User: The target is a helix-turn-helix domain-containing protein from Clostridia.

Target sequence: MEIYERIKRLRKNTLHLSQTEFGQRLGVSRSVIANIELNVLARPDQKEPLYKLICKEFHVNYDWLISGKGQPFSEDLEEDEYVRATAEIDIKDPKARRAIIDYWHLTNEDKELFWKFMDRFAKKEQED

Starting binder: SERARRRRLRRQLREARAAGDVALLIELMGGDDDDYENEEAVYSAADDVLRVLDELAELEEAAA

Structure prediction before any mutation:
């Protein structure tokens, strides 16, 4: 199965989006989506950026889209939640964004102390 | 081959367009009824795809 066939199945059969809706999520027109799915784009250098954008927007594994190997979606639920949470933090929560940066700059010793503290806090909430 | 697939697609689109077969045009272009406001939009989209296919055919002839 070719790349353009996988894109059509992803859009239509998995996501249940029209070409117009799919394009709206990607910032392109219906005609661009149609041309990709028909494999009639005249400029090959425009295909790869759009493939990457599809994978980013819909959380699709790039290796699957390009080669058909593996699965279209990550089975790592924690990774998917991380991607969503960081995107929202970047836009809506500047305090949390700064806290992530501050944690990253901690020494390894201070990171370990931080996690010992957080583990105590998490266990206390579960008991409640 | 990809060249043969595009030639078949062009022929199918031309035949469906000439017959006014709106449902077949939508199917050939991969879309849904919701993608088009009316029959004129379908015909315009089909004509646009045919234009691209004609351009690709010309490029293939020039490279041969």
């Amino acid at each position: 199965m070719e790349i353009y066939e996988r894109i059509k199945r992803l859009r239509k059969n998995t996501l249940h989006l029209s070409q117009t809706e799919f394009g709206q999520r990607l910032g392109v027109s219906r005609s661009v989506i149609a041309n990709i799915e028909l494999n009639v784009l005249a400029r090959p250098d425009q295909k790869e950026p759009l493939y990457k954008l599809i994978c980013k927007e819909f959380h699709v594994n790039y290796d699957w889209l390009i080669s058909g190997k593996g699965q279209p979606f990550s089975e790592d639920l924690e990774e998917d939640e991380y991607v969503r949470a960081t995107a929202e933090i970047d836009i809506k929560d500047p305090k949390a964004r700064r806290a992530i940066i501050d944690y990253w700059h901690l020494t390894n010793e201070d990171k370990e102390l931080f996690w010992k503290f957080m583990d105590r806090f998490a266990k206390k909430e579960q008991e409640d | 081959s990809e060249r043969a697939r595009r030639r078949r697609l062009r022929r199918q689109l031309r035949e469906a367009r000439a017959a006014g077969d709106v449902a077949l045009l939508i199917e050939l272009m991969g879309g849904d009824d919701d993608d088009y406001e009316n029959e004129e939009a379908v015909y315009s989209a089909a004509d646009d795809v045919l234009r691209v296919l004609d351009e690709l055919a010309e490029l293939e002839e020039a490279a041969a």

All structures and binding outcomes here are computed, not measured.

Binder Asp47, in helix 3, has no steady target contact. Should I expect Asp47Asn to boost binding?

Reply: No, expect essentially no change. Asn makes no steady contact either, so the charge here probably matters little. The starting design remains the baseline.

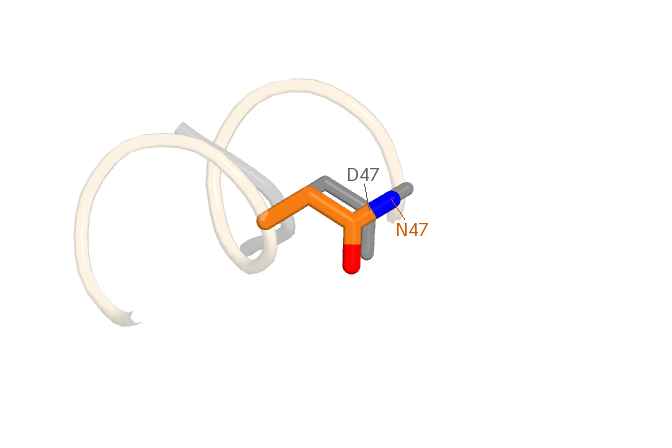
Asp47Asn, with no target residue near enough to draw; close-ups show the old side chain in gray, the new in orange and target residues in blue. Each close-up shows one of several predicted models, with close polar atoms joined by dashes; the text follows the consensus of the predictions, so the two can differ.

User: Val52, in helix 3, packs against target Val40. What's the binding outcome of Val52Gln?

Reply: A predicted improvement, making this variant the baseline. Gln still rests against Val40. Its longer side chain may cover that residue while leaving a polar tip exposed to water, though the contacts alone don't explain the gain.

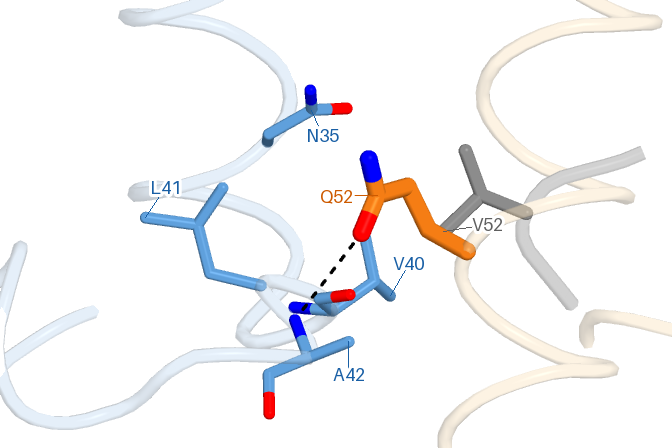
Val52Gln with target Asn35, Val40, Leu41 and Ala42.

User: Leu59, late in helix 3, touches target Ala42. If we swap in Leu59Phe, does the binder hold on any differently?

Reply: Not really; the predicted hold is about the same. Phe lies against target Arg43 instead, apparently an even trade. The baseline stays.

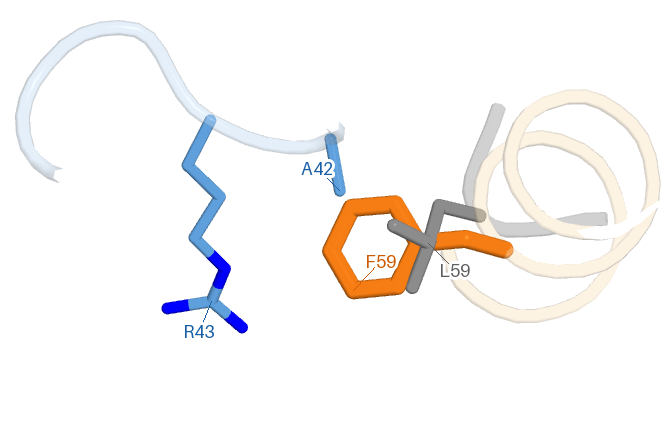
Leu59Phe with target Ala42 and Arg43.

User: Loop residue Gly31 grazes target Gln19. I'm tempted to drop Gly31Pro from the panel. Would that mean missing a better binder?

Reply: No, drop it; predicted binding declines. Pro has no steady contact. Binder Asp32 and Asp33 gain salt bridges to target Lys12 and Arg11, respectively, but the backbone hydrogen bonds from binder Met29 to target Gln19 and binder Gly30 to target Arg11 disappear. Binder Leu9 also leaves target Leu38. The loop may need a shape that glycine allows.

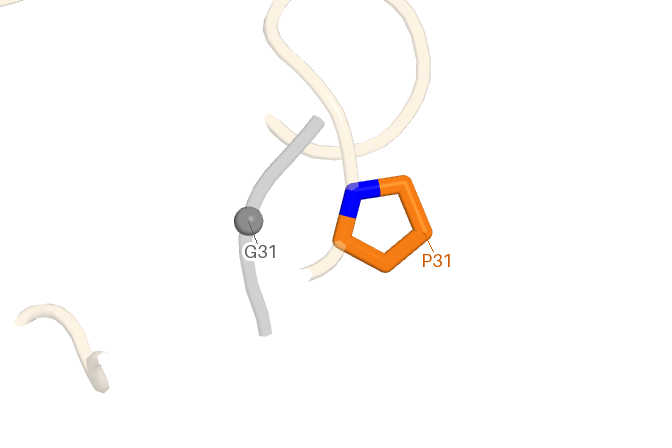
Gly31Pro, with the old binder laid onto the new pose and no target residue near enough to draw.

User: Val49, in helix 3, sits against target Leu38. Tighter or looser after Val49Lys?

Reply: Much looser, by prediction, and the variant cannot be placed on the target with confidence. A long, charged side chain probably fits poorly where two nonpolar residues met.

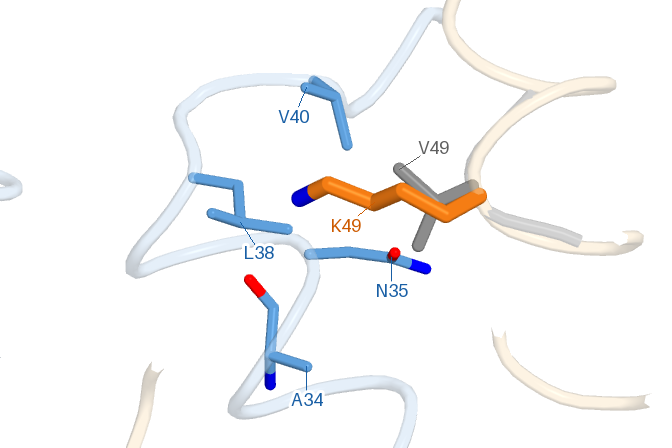
Val49Lys laid onto the earlier design's pose, with target Ala34, Asn35, Leu38 and Val40.

User: Arg5, in helix 1, packs against target Tyr4 and hydrogen-bonds to it and to the target's Leu38 backbone. Should I expect Arg5Glu to boost binding?

Reply: No, expect a decline. Glu keeps a hydrogen bond to Tyr4 but loses the packing and backbone bond. Binder Glu2 also lets go of Tyr4, and binder Gln52 of target Val40. Arginine's reach and hydrogen-bond donors likely let it span this site.

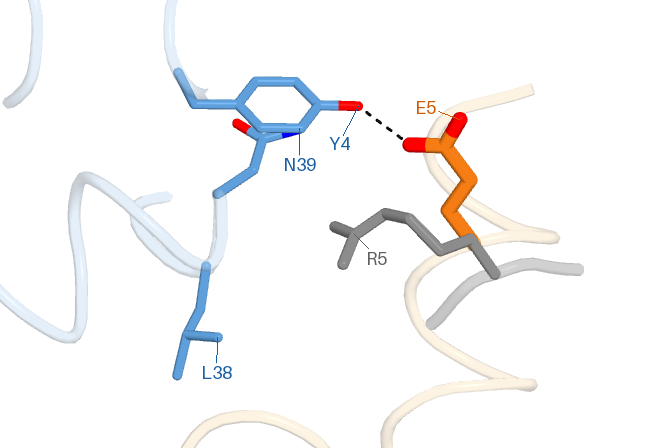
Arg5Glu with target Tyr4, Leu38 and Asn39.

User: The baseline's Gln52 leans on target Val40. What's the binding outcome of Gln52Gly?

Reply: A large predicted reduction, with no reliable binding position. Both Val and Gln offered Val40 a side chain. Glycine offers none and may also destabilize helix 3.

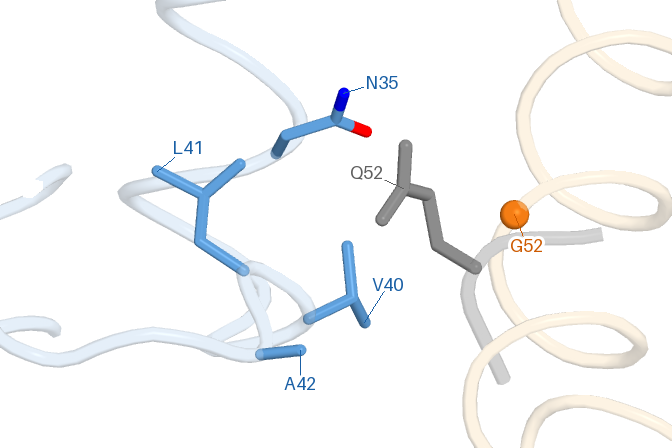
Gln52Gly with target Asn35, Val40, Leu41 and Ala42.

User: Loop residue Asp34 makes no lasting target contact. With Asp34Ser, does the binder hold on any differently?

Reply: Yes, it is predicted to hold on far better, and Val52Gln/Asp34Ser becomes the baseline. Ser only brushes target Ser18, and binder Asp35 loses its hydrogen bond to that residue, so the contacts don't explain the gain. Removing a charge from a run of aspartates may ease repulsion within the loop.

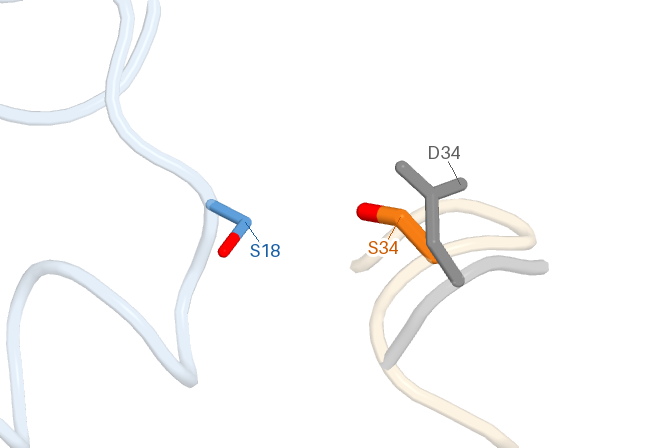
Asp34Ser with target Ser18.

User: Leu56, in helix 3, covers target Val40 and Ala42. Would dropping Leu56Val mean missing a better binder?

Reply: No, it is modelled to bind about the same, so the baseline stays. Val keeps Ala42 but loses Val40, perhaps harmlessly because binder Gln52 and Leu53 also cover that residue.

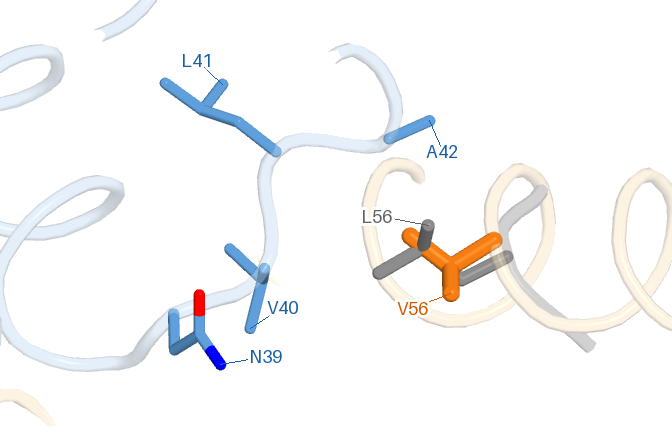
Leu56Val with target Asn39, Val40, Leu41 and Ala42.

User: Back to Gly31 and its faint contact with target Gln19. Tighter or looser after Gly31Ala?

Reply: Far looser, in the prediction. Ala just skims target Lys12 and Gln19. Since Pro also set binding back, the loop probably needs backbone angles that are comfortable only for glycine.

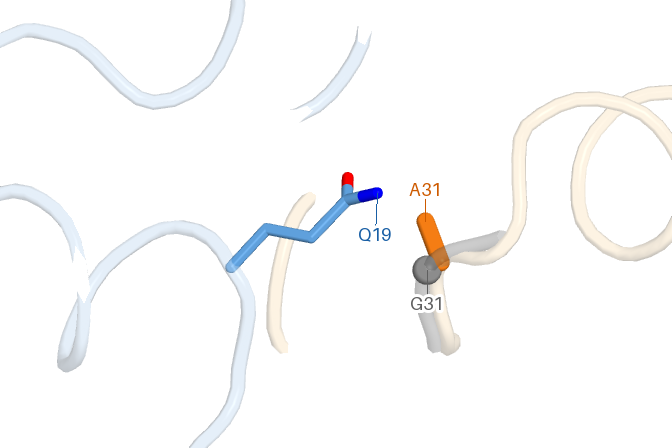
Gly31Ala with target Gln19.

User: Loop residue Tyr36 lies against target Arg30 and hydrogen-bonds to it. Should I expect Tyr36Phe to boost binding?

Reply: No, expect little change; the baseline stays. Phe loses the hydrogen bond but keeps the packing, suggesting that the ring matters more than the hydroxyl.

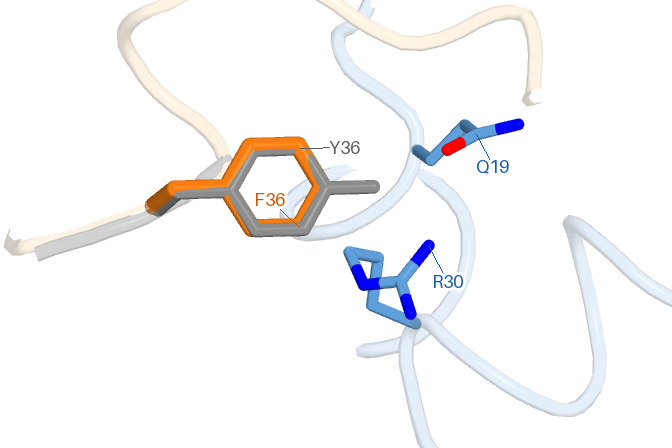
Tyr36Phe with target Gln19 and Arg30.

User: Arg5 links target Tyr4 and the Leu38 backbone. What's the binding outcome of Arg5Leu?

Reply: A predicted reduction. Leu hardly reaches Tyr4, its side chain cannot hydrogen-bond, and binder Glu2 again loses Tyr4. Neither an acidic nor a nonpolar replacement seems able to match arginine's combination of packing and hydrogen bonding.

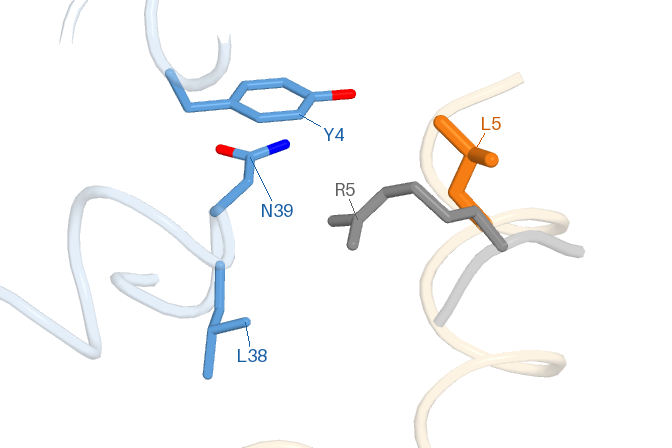
Arg5Leu with target Tyr4, Leu38 and Asn39.

User: Arg6, in helix 1, hydrogen-bonds to the target's Asn39 backbone and sits near the like-charged target Lys47. Does Arg6Tyr change the binder's hold?

Reply: Not really; it is computed to be much as before, and the baseline stays. Tyr keeps the backbone bond and removes the like-charge pairing, while binder Glu2 stops packing against target Tyr4. These effects may be small or may cancel.

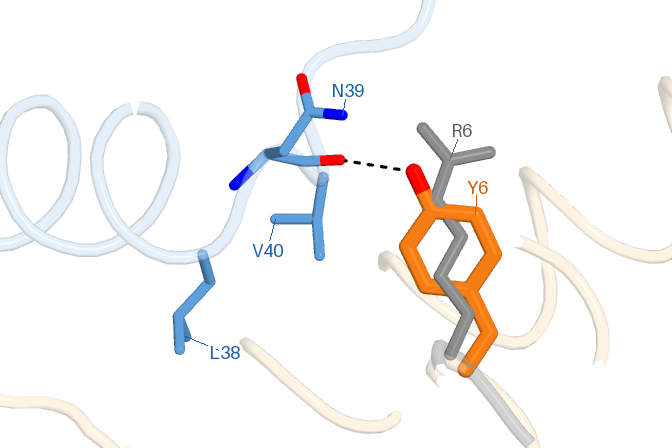
Arg6Tyr with target Leu38, Asn39 and Val40.

User: Leu53, in helix 3, presses against target Val40. I'm tempted to drop Leu53Tyr. Would I miss a better binder?

Reply: No, drop it; predicted binding falls sharply. Tyr makes no steady target contact. Its bulky, rigid ring probably cannot fit where leucine met Val40.

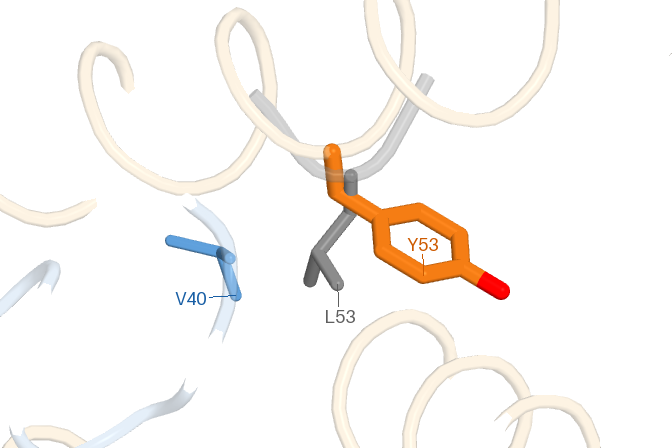
Leu53Tyr with target Val40.

User: Loop residue Asp35 hydrogen-bonds to the target's Gln19 and Thr20 backbone and Thr20 side chain, and packs against target Gln19 and Arg30. Tighter or looser after Asp35His?

Reply: Much looser, as modelled. His merely grazes target Ser18. Binder Asp48 gains a hydrogen bond to target Asn35, but binder Arg5 loses target Tyr4, and binder Gly30 its bond to target Arg11. Aspartate likely caps the start of a target helix, where exposed backbone NH groups welcome a small, negative side chain.

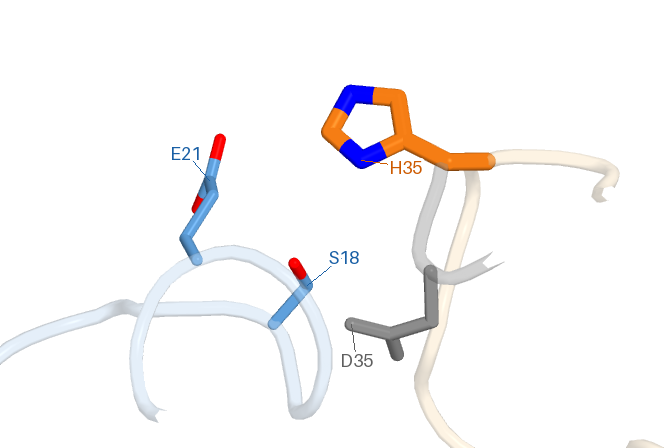
Asp35His with target Ser18 and Glu21, the old binder laid onto the new pose.

User: Again at Asp35, with its bonds to target Gln19 and Thr20, should I expect Asp35Tyr to boost binding?

Reply: No, expect a steep decline, with no trustworthy placement on the target. Tyrosine is uncharged and much larger, so it probably cannot reproduce those close hydrogen bonds.

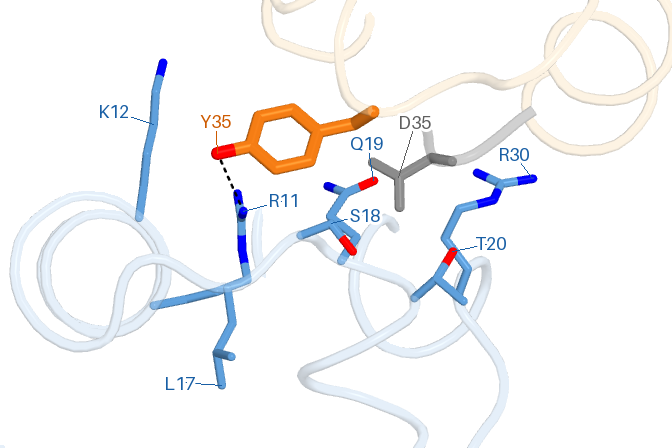
Asp35Tyr with target Arg11, Lys12, Leu17, Ser18, Gln19, Thr20 and Arg30.

User: Leu28, in helix 2, has only slight contact with target Leu38. What's the binding outcome of Leu28Met?

Reply: No meaningful predicted shift, so the baseline stays. Met touches Leu38 just as lightly, while binder Leu56 picks up target Leu41. Either nonpolar side chain seems adequate here.

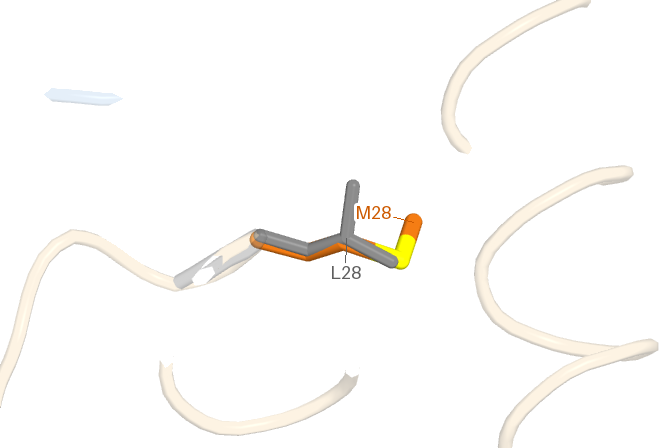
Leu28Met, with no target residue near enough to draw.

User: Asp35 meets target Gln19, Thr20 and Arg30. If we swap in Asp35Val, does the binder hold on any differently?

Reply: Yes, its predicted hold is far weaker. Val has no steady contact, and the interface shifts: binder Glu37 forms a salt bridge with target Arg30, and binder Ala45 and Asp48 meet target Ser31, while binder Glu2 and Arg5 lose contacts with target Tyr4. Even a compact replacement fares poorly, which points to the carboxylate, and not just size, as the requirement.

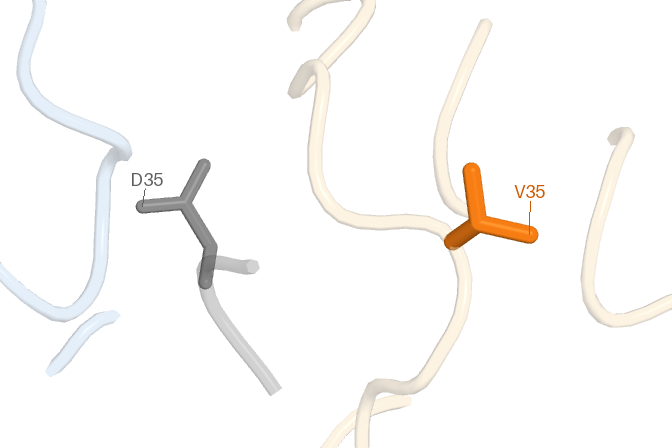
Asp35Val, with the old binder laid onto the new pose and no target residue near enough to draw.

User: Tyr36 has its packing and hydrogen bond with target Arg30. Would dropping Tyr36Arg mean missing a better binder?

Reply: No, drop it; binding is expected to decline. The new Arg has no steady contact, plausibly because it lacks the ring shared by Tyr and Phe and repels Arg30. Binder Asp48 gains target Ser31, and binder Gln52 and Leu59 gain target Ala42. In helix 1, however, Glu2 loses contacts with target Tyr4 and Asn39, and Arg5 its hydrogen bond to Tyr4.

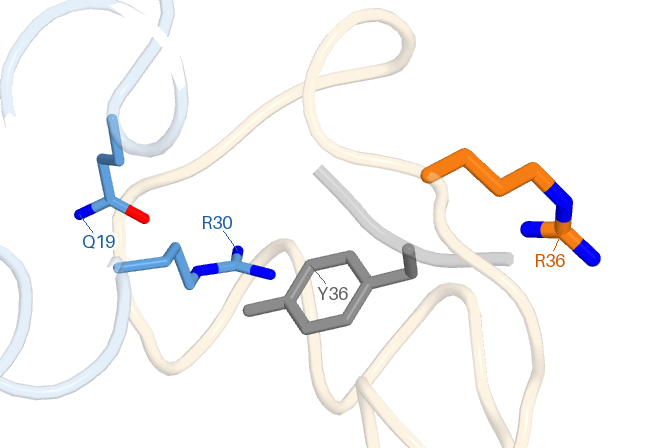
Tyr36Arg with target Gln19 and Arg30.

User: Which design comes out best, and what does this target want?

Reply: Val52Gln/Asp34Ser, which is predicted to bind far better than the start, with a confidently modelled interface.

Final sequence: SERARRRRLRRQLREARAAGDVALLIELMGGDDSDYENEEAVYSAADDVLRQLDELAELEEAAA

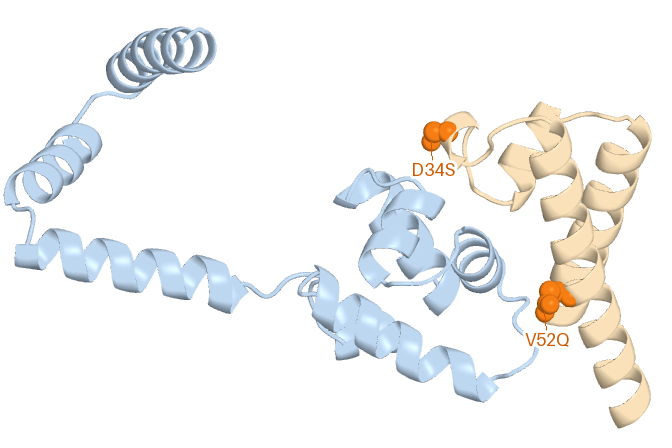
The whole final complex, with the target pale blue, the binder pale orange and side chains that differ from the start as orange spheres.

In the binder's loop, the predictions favor Asp35 hydrogen-bonding to target Gln19 and Thr20, an aromatic ring at 36 against target Arg30, and Ser over Asp at 34. They also favor Gly31, probably because it lets the binder's Met29 and Gly30 backbone reach target Gln19 and Arg11.

In helix 3, they favor the modest nonpolar side chains of Val49 and Leu53 against target Leu38 and Val40, with Gln52 also covering Val40. In helix 1, they favor Arg5 spanning target Tyr4 and the Leu38 backbone; Glu2 and Leu9 make nearby contacts but are untested. Binder positions 6, 28, 47, 56 and 59 tolerate the edits tried.

The predictions argue against replacing the binder's Arg5, Gly31 or Asp35, and against putting Arg at 36, Lys at 49, Gly at 52 or a bulky ring at 53.